The target is a DUF4242 domain-containing protein from Actinomycetota, possibly a single domain of it.

Target sequence: MDLYVIFRRSGWGSQAELAAADARSNAEADKRNDTVRKIRSYLLEEPDGRLGTLCLYQATGPEALLEHAEAADLPCDEAVRISAIDIHRPDPELSAI

Starting antibody Fv, numbered sequentially along each chain: VH: QVQLVQSGAEVKKPGSSVKVSCKASGGSISNAVVSWVRQAPGQGLEWMGWIIASWGKTNYAQKFQGRVIITADESSNTAYMELNSLKSEDTAVYYCAKSPDIQTGDYVRFDEFYLDIWGQGTMVTVSS VL: DIVLTQTPLSLPVSLGDQASISCRSSQSLLYSKGKNYLHWYLQKPGQSPKLLIYKASNRASGVPDRFSGSGSGTDFTLKISRVEAEDLGVYFCSQSTLPKPVTFGAGTKLELK

Here is the predicted structure of the unmutated complex.
Amino acid sequence: MDLYVIFRRSGWGSQAELAAADARSNAEADKRNDTVRKIRSYLLEEPDGRLGTLCLYQATGPEALLEHAEAADLPCDEAVRISAIDIHRPDPELSAI
Amino acid sequence: QVQLVQSGAEVKKPGSSVKVSCKASGGSISNAVVSWVRQAPGQGLEWMGWIIASWGKTNYAQKFQGRVIITADESSNTAYMELNSLKSEDTAVYYCAKSPDIQTGDYVRFDEFYLDIWGQGTMVTVSS
Amino acid sequence: DIVLTQTPLSLPVSLGDQASISCRSSQSLLYSKGKNYLHWYLQKPGQSPKLLIYKASNRASGVPDRFSGSGSGTDFTLKISRVEAEDLGVYFCSQSTLPKPVTFGAGTKLELK
Repeated sequence: MDLYVIFRRSGWGSQAELAAADARSNAEADKRNDTVRKIRSYLLEEPDGRLGTLCLYQATGPEALLEHAEAADLPCDEAVRISAIDIHRPDPELSAI
Repeated sequence: QVQLVQSGAEVKKPGSSVKVSCKASGGSISNAVVSWVRQAPGQGLEWMGWIIASWGKTNYAQKFQGRVIITADESSNTAYMELNSLKSEDTAVYYCAKSPDIQTGDYVRFDEFYLDIWGQGTMVTVSS
Repeated sequence: DIVLTQTPLSLPVSLGDQASISCRSSQSLLYSKGKNYLHWYLQKPGQSPKLLIYKASNRASGVPDRFSGSGSGTDFTLKISRVEAEDLGVYFCSQSTLPKPVTFGAGTKLELK
């Protein structure tokens, strides 16, 4: 599997919508663990007042990312395959979604 | 300049099959969405399905499920649409059309899906 | 499937008129990044359809600036500021978002009075 970053900008109007989407996302990823695996997600508070996410996934390819997004009813605008990682520090403690 | 050139007109009998080809030049079909769209005489546009060749993925309109097969041969840069169990109401012009590339290197843009380049169309007439 | 309703179905005009064509979607086409995945095609008599406007408001290459698209969510409009003879034909709105089915409006025939 390769590592991907997925941008889902301004996808949700409320934290309740995002929480429901996150639950669907987890359930659908668990069903297809051989093609996609969620690594982490960051919540974005967008300038338009909406919520978005930046997500890191392992996937067998972009088609698997799209299949997961369709099954979970998620926005899927773009994905980028990550070629290298440079880790400097752990994330700060923030609220879970 | 990408161009799509389709195979020639066909006359078919009810119950038979047709396979239309769509050859691209000036660019590859591998990383684009190739759609098939038909138009019956005097009617609007009807989407039949699409293929993304490099992903090995197809999607078919529910109306055509079980009758349509869309394939691609990346080595010949050609997409195909086969429609089985033909009826008189399948008489139409069949178009292939392609999106911009949705994948370039490591970058994938799922929002580049619109029908940018169209083939010239292939008339298929189904009559007894 | 998402249903697109075009109005009017026929639009008689004189050359030089302004023209306006409406497309209404059964579901919002406003997706992430504030983009509307609604497109417009023109089919001239005896020709293949050609892309005119993509993502609601972007003119395709070579499309004159007398064509403009607007709208968001469920309501979209194509405007022609001064109709020319080469603009006559059938206009289709369409929606497409991977991996969902593509749909088209029924078409609007722009024709001379």

All structures and binding outcomes described here are computational predictions rather than measurements.

The first mutant combines heavy-chain F to R at position 110 and D to N at 111 with light-chain S to T at 32 and Y to R at 37. It is a far poorer predicted binder than the starting design, which remains the incumbent. Heavy-chain F110, in CDR-H3, lies against target L66 and C76 to E78, while light-chain S32 hydrogen-bonds to target D77. The mutant cannot be placed reliably. Putting a charge on a partly hydrophobic surface is a plausible cause, though no substitution is isolated.

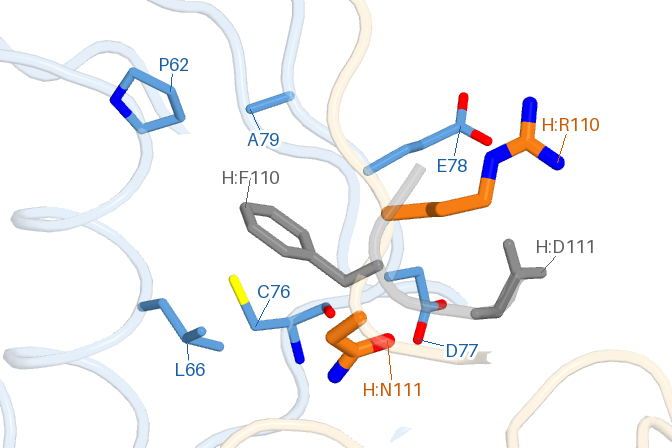
Heavy-chain F110R and D111N laid onto the earlier pose near target L66 and C76 to A79, with old side chains gray, new ones orange and target residues blue. Dashes in these pictures mark polar contacts in a single prediction; the discussion ignores those that don't recur across predictions.

With light-chain P to Q at position 99, computed binding goes up. The proline, in CDR-L3, rests on target L66 and E70. Glutamine contacts target C76 and hydrogen-bonds to the backbone of L74 and C76, using an amide that proline lacks. This probably outweighs losses elsewhere, including the light-chain S32 hydrogen bond. The mutant becomes the incumbent.

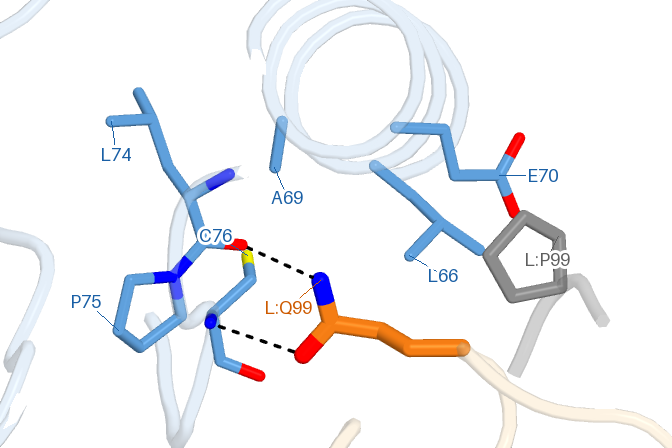
Light-chain P99Q with target L66, E70, L74 and C76.

Heavy-chain F to I at position 110, together with D to V at 111, makes the modelled interaction much weaker, and both are discarded. In the incumbent, the ring spans target P62, L66 and C76 to A79, and both residues form backbone hydrogen bonds with target D77. No dependable pose emerges for the mutant. Branched aliphatic side chains may be unable to cover this broad surface.

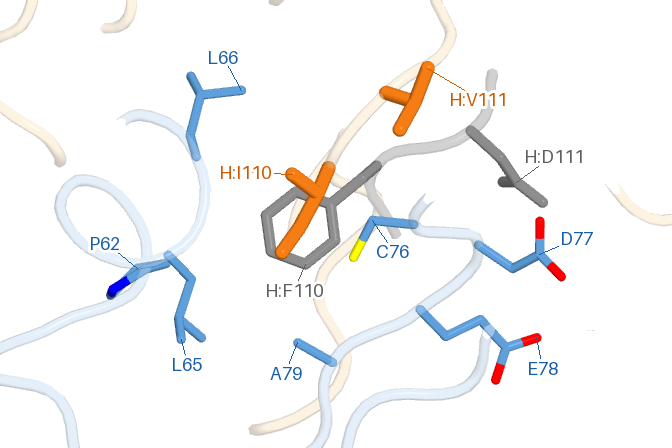
Heavy-chain F110I and D111V with target P62, L66 and C76 to A79.

Pairing heavy-chain D to I at position 106 with light-chain S to E at 32 is expected to reduce affinity greatly. Isoleucine keeps the backbone hydrogen bond to target R81 and touches V80, but gives up the salt bridge to R81. The new glutamate sits near target D77, where repulsion is likely. Either could be responsible, and the incumbent stands.

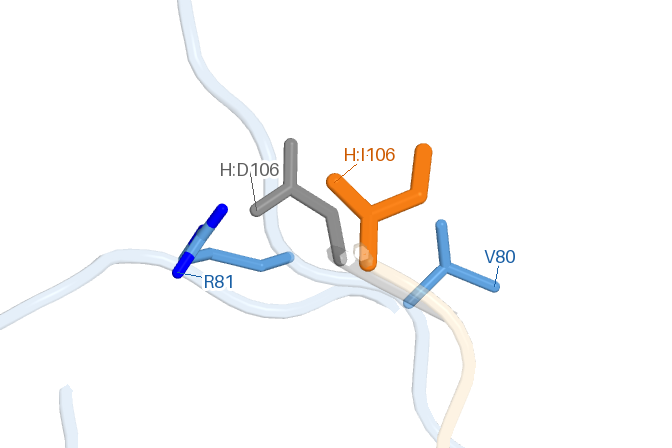
Heavy-chain D106I with target V80 and R81.

The next mutant carries heavy-chain V to A at position 33, V to I at 108, F to Y at 110 and D to H at 111, and it is a better predicted binder. Isoleucine extends the packing at 108 from target P62 to Y4 and A79. Tyrosine keeps most of the ring contacts and adds a hydrogen bond to the backbone of target P62. Histidine removes a negative charge beside target D77 and E78 and hydrogen-bonds to E78, while position 33 has no consistent contact before or after. The credit cannot be divided, and all four enter the new incumbent.

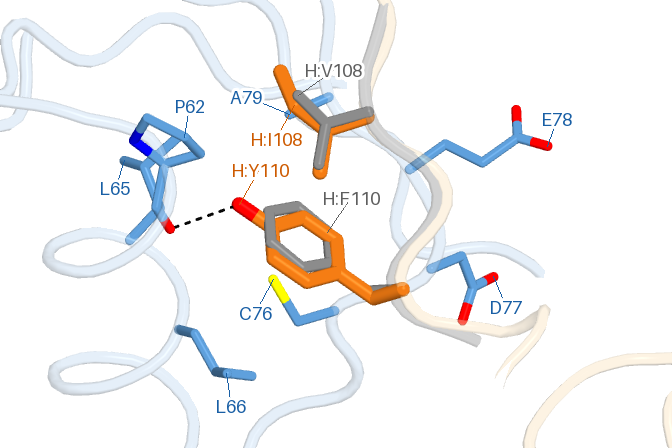
Heavy-chain F110Y and V108I with target P62, L66 and C76 to A79.

Heavy-chain H to K at position 111 leaves computed binding essentially unchanged. Lysine trades the histidine's contacts with target E78 for packing against D77 and forms no salt bridge, which suggests that a positive charge here adds little. The incumbent keeps histidine.

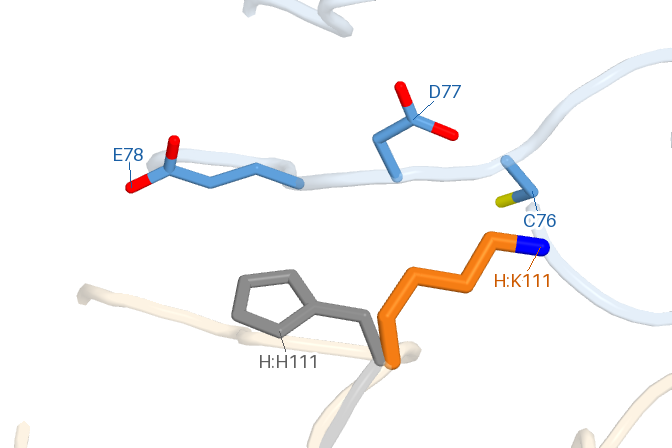
Heavy-chain H111K with target C76, D77 and E78.

Heavy-chain K to R at position 57 plus light-chain S to Y at 32 gives a much poorer predicted binder, and neither is kept. The lysine, in CDR-H2, forms a salt bridge with target E67, and the serine touches target R9 and hydrogen-bonds to D77. Arginine preserves the charge, so added bulk at either site may be at fault, but the mutant's pose is too uncertain to tell.

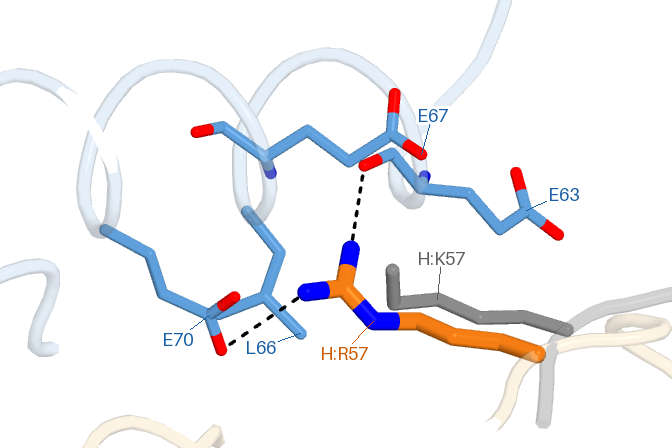
Heavy-chain K57R with target E63, L66, E67 and E70.

Computed binding falls sharply with heavy-chain W to L at position 55. The tryptophan, in CDR-H2, covers target P62 and E63 in a helix, and leucine leaves the complex without a reliable pose. Since this is the only change, the large flat ring appears to provide support that a smaller hydrophobe cannot. The incumbent retains it.

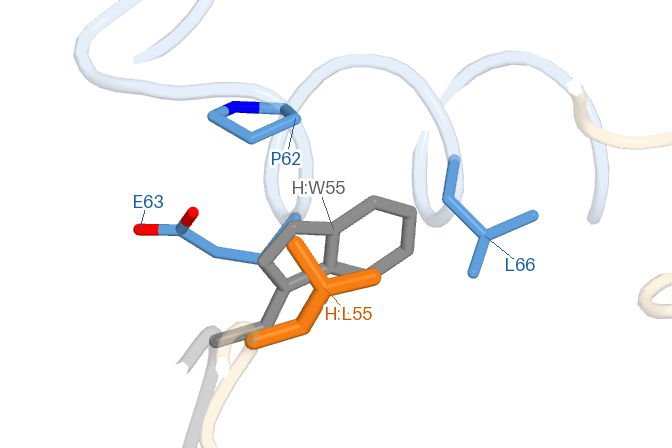
Heavy-chain W55L with target P62, E63 and L66.

With heavy-chain W to Y at position 50 and light-chain K to G at 33, the modelled interaction gets stronger. Tyrosine grazes target L66 and E70, where tryptophan had no lasting contact. Glycine gives up the lysine's contact with target D48 and makes a backbone hydrogen bond to R9, perhaps because CDR-L1 can bend more freely. Heavy-chain K57 also gains a salt bridge with target E70. Both substitutions pass into the new incumbent, their separate effects unknown.

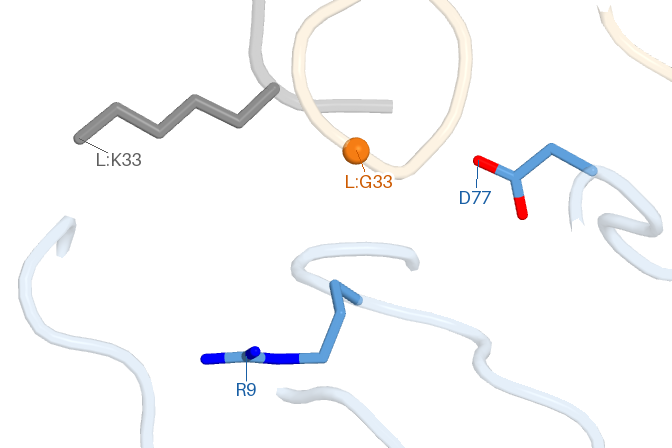
Light-chain K33G with target R9 and D77, the old binder laid onto the new pose.

Combining heavy-chain I to L at position 108 and Y to F at 110 with light-chain Y to I at 31 and S to F at 32 is expected to reduce affinity severely. Leucine reproduces the isoleucine's contacts, and phenylalanine at 110 still packs broadly but loses the hydrogen bond to target P62. Both light-chain positions leave target P75, and the side-chain hydrogen bond from 32 to target D77 disappears. Because phenylalanine at 110 served in earlier incumbents, the CDR-L1 changes may matter more. None is adopted.

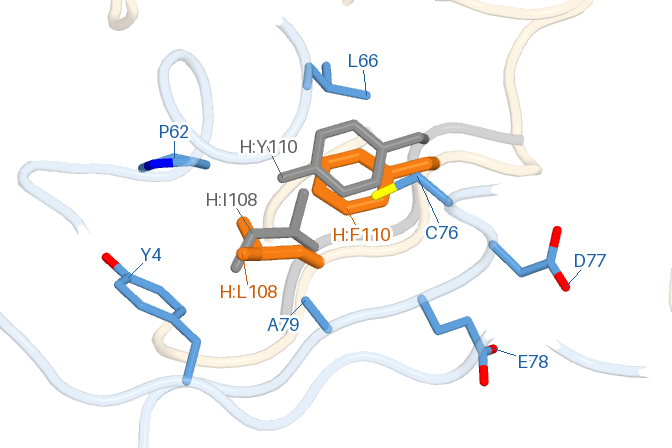
Heavy-chain Y110F and I108L with target Y4, P62, L66 and C76 to A79.

Heavy-chain Y to W at position 50, N to Y at 59 and Q to N at 103, with light-chain S to D at 32, send computed binding far down. The heavy-chain positions have only marginal contacts to lose. Aspartate, however, replaces the serine's hydrogen bond to target D77 with a like charge, and neighbouring light-chain G33 loses its bond to target R9. Repulsion is a likely contributor, and the incumbent is unchanged.

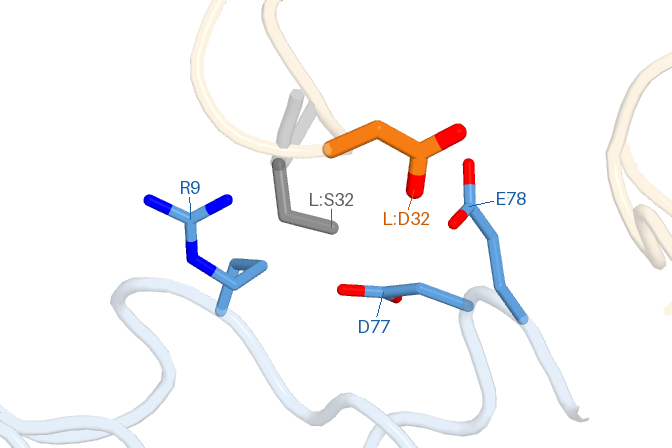
Light-chain S32D with target R9, D77 and E78, the old binder laid onto the new pose.

A mutant with light-chain Y to D at position 31 and L to V at 98 is a poorer predicted binder and is set aside. Valine still contacts target L66, as leucine does. Aspartate loses the tyrosine's packing on target P75 and brings negative charge close to D77, which seems the more probable cause.

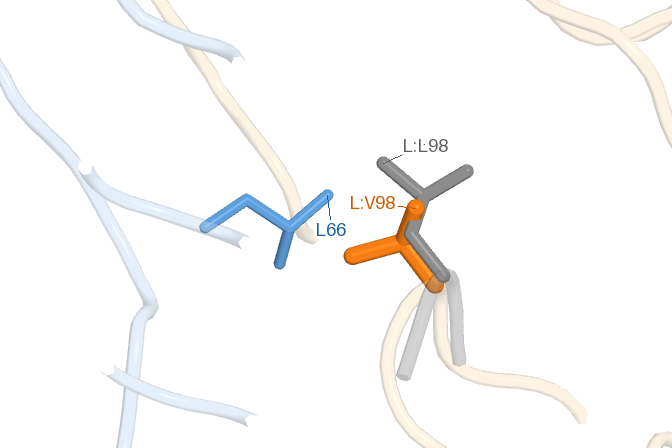
Light-chain L98V with target L66.

The modelled interaction weakens greatly with heavy-chain Y to E at position 50, D to S at 106 and R to N at 109, plus light-chain L to W at 98. Glutamate makes no consistent contact, serine keeps only the backbone bond to target R81, and asparagine loses the arginine's contact with target E78. Tryptophan lies on target E70 instead of L66, which light-chain Q99 also leaves. These scattered losses may add up, and the incumbent stays.

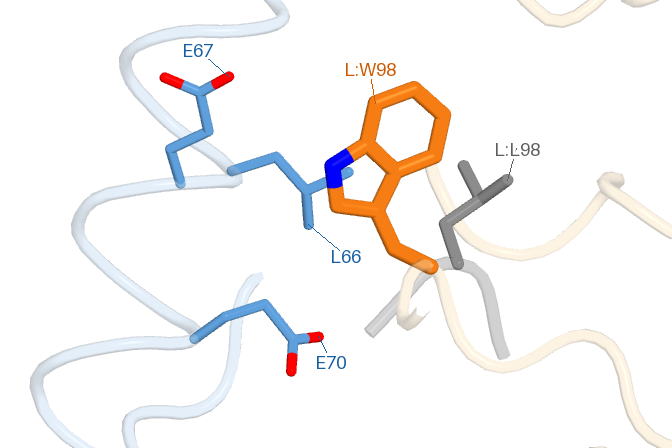
Light-chain L98W with target L66, E67 and E70.

Heavy-chain Y to S at position 110, on its own, yields a far poorer predicted binder and is not retained. The backbone hydrogen bond to target D77 survives, but the packing on L66 and C76 to E78 and the hydrogen bond to P62 vanish. Heavy-chain I108 and H111 lose contacts too, suggesting that the ring also helps seat CDR-H3.

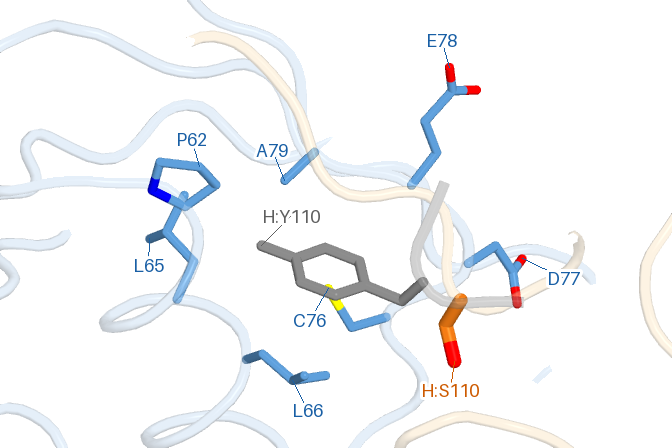
Heavy-chain Y110S with target P62, L66 and C76 to A79.

Heavy-chain D to N at position 106 is expected to leave affinity about the same, so the incumbent keeps aspartate. Asparagine loses the salt bridge to target R81 but retains the packing and backbone hydrogen bond, while light-chain Y37 gains a hydrogen bond to target D77. The charge thus appears dispensable, and its loss alone is unlikely to explain the earlier isoleucine and serine mutants.

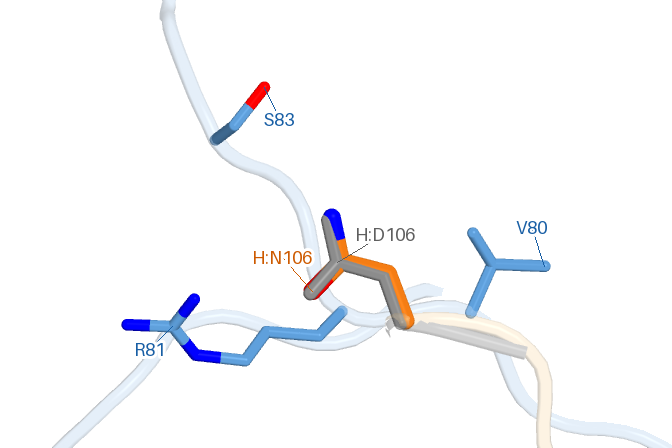
Heavy-chain D106N with target V80, R81 and S83.

The best design overall is this incumbent, a far better predicted binder than the start, with a confidently modelled interface. It carries heavy-chain V33A, W50Y, V108I, F110Y and D111H and light-chain K33G and P99Q.

Final sequence: VH: QVQLVQSGAEVKKPGSSVKVSCKASGGSISNAAVSWVRQAPGQGLEWMGYIIASWGKTNYAQKFQGRVIITADESSNTAYMELNSLKSEDTAVYYCAKSPDIQTGDYIRYHEFYLDIWGQGTMVTVSS VL: DIVLTQTPLSLPVSLGDQASISCRSSQSLLYSGGKNYLHWYLQKPGQSPKLLIYKASNRASGVPDRFSGSGSGTDFTLKISRVEAEDLGVYFCSQSTLQKPVTFGAGTKLELK

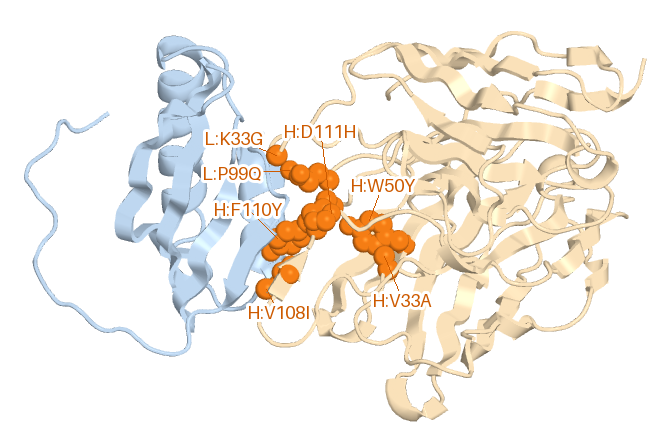
The final complex, with the target pale blue, the binder pale orange and side chains that differ from the start as orange spheres.

The predictions favor a CDR-H3 that runs alongside target D77 to R81, with backbone hydrogen bonds from heavy-chain positions 106, 108 and 110. The clearest side-chain preferences are an aromatic ring at heavy-chain 110, against target L66 and C76 to E78, and tryptophan at heavy-chain 55, over target P62 and E63. A medium-sized hydrophobe suits heavy-chain 108, and lysine at heavy-chain 57 pairs with target E67 and E70. Heavy-chain 106 accepts aspartate or asparagine, and 111 histidine or lysine.

On the light chain, the models favor glutamine at 99, reaching the target backbone at L74, and the best design also has leucine at 98 on target L66 and tyrosine, serine and glycine at 31 to 33. Every mutant replacing light-chain S32 has much lower computed binding, although each carries other substitutions. The predictions argue against shrinking either aromatic anchor and, less directly, against bulk at light-chain 32 or acidic side chains beside target D77.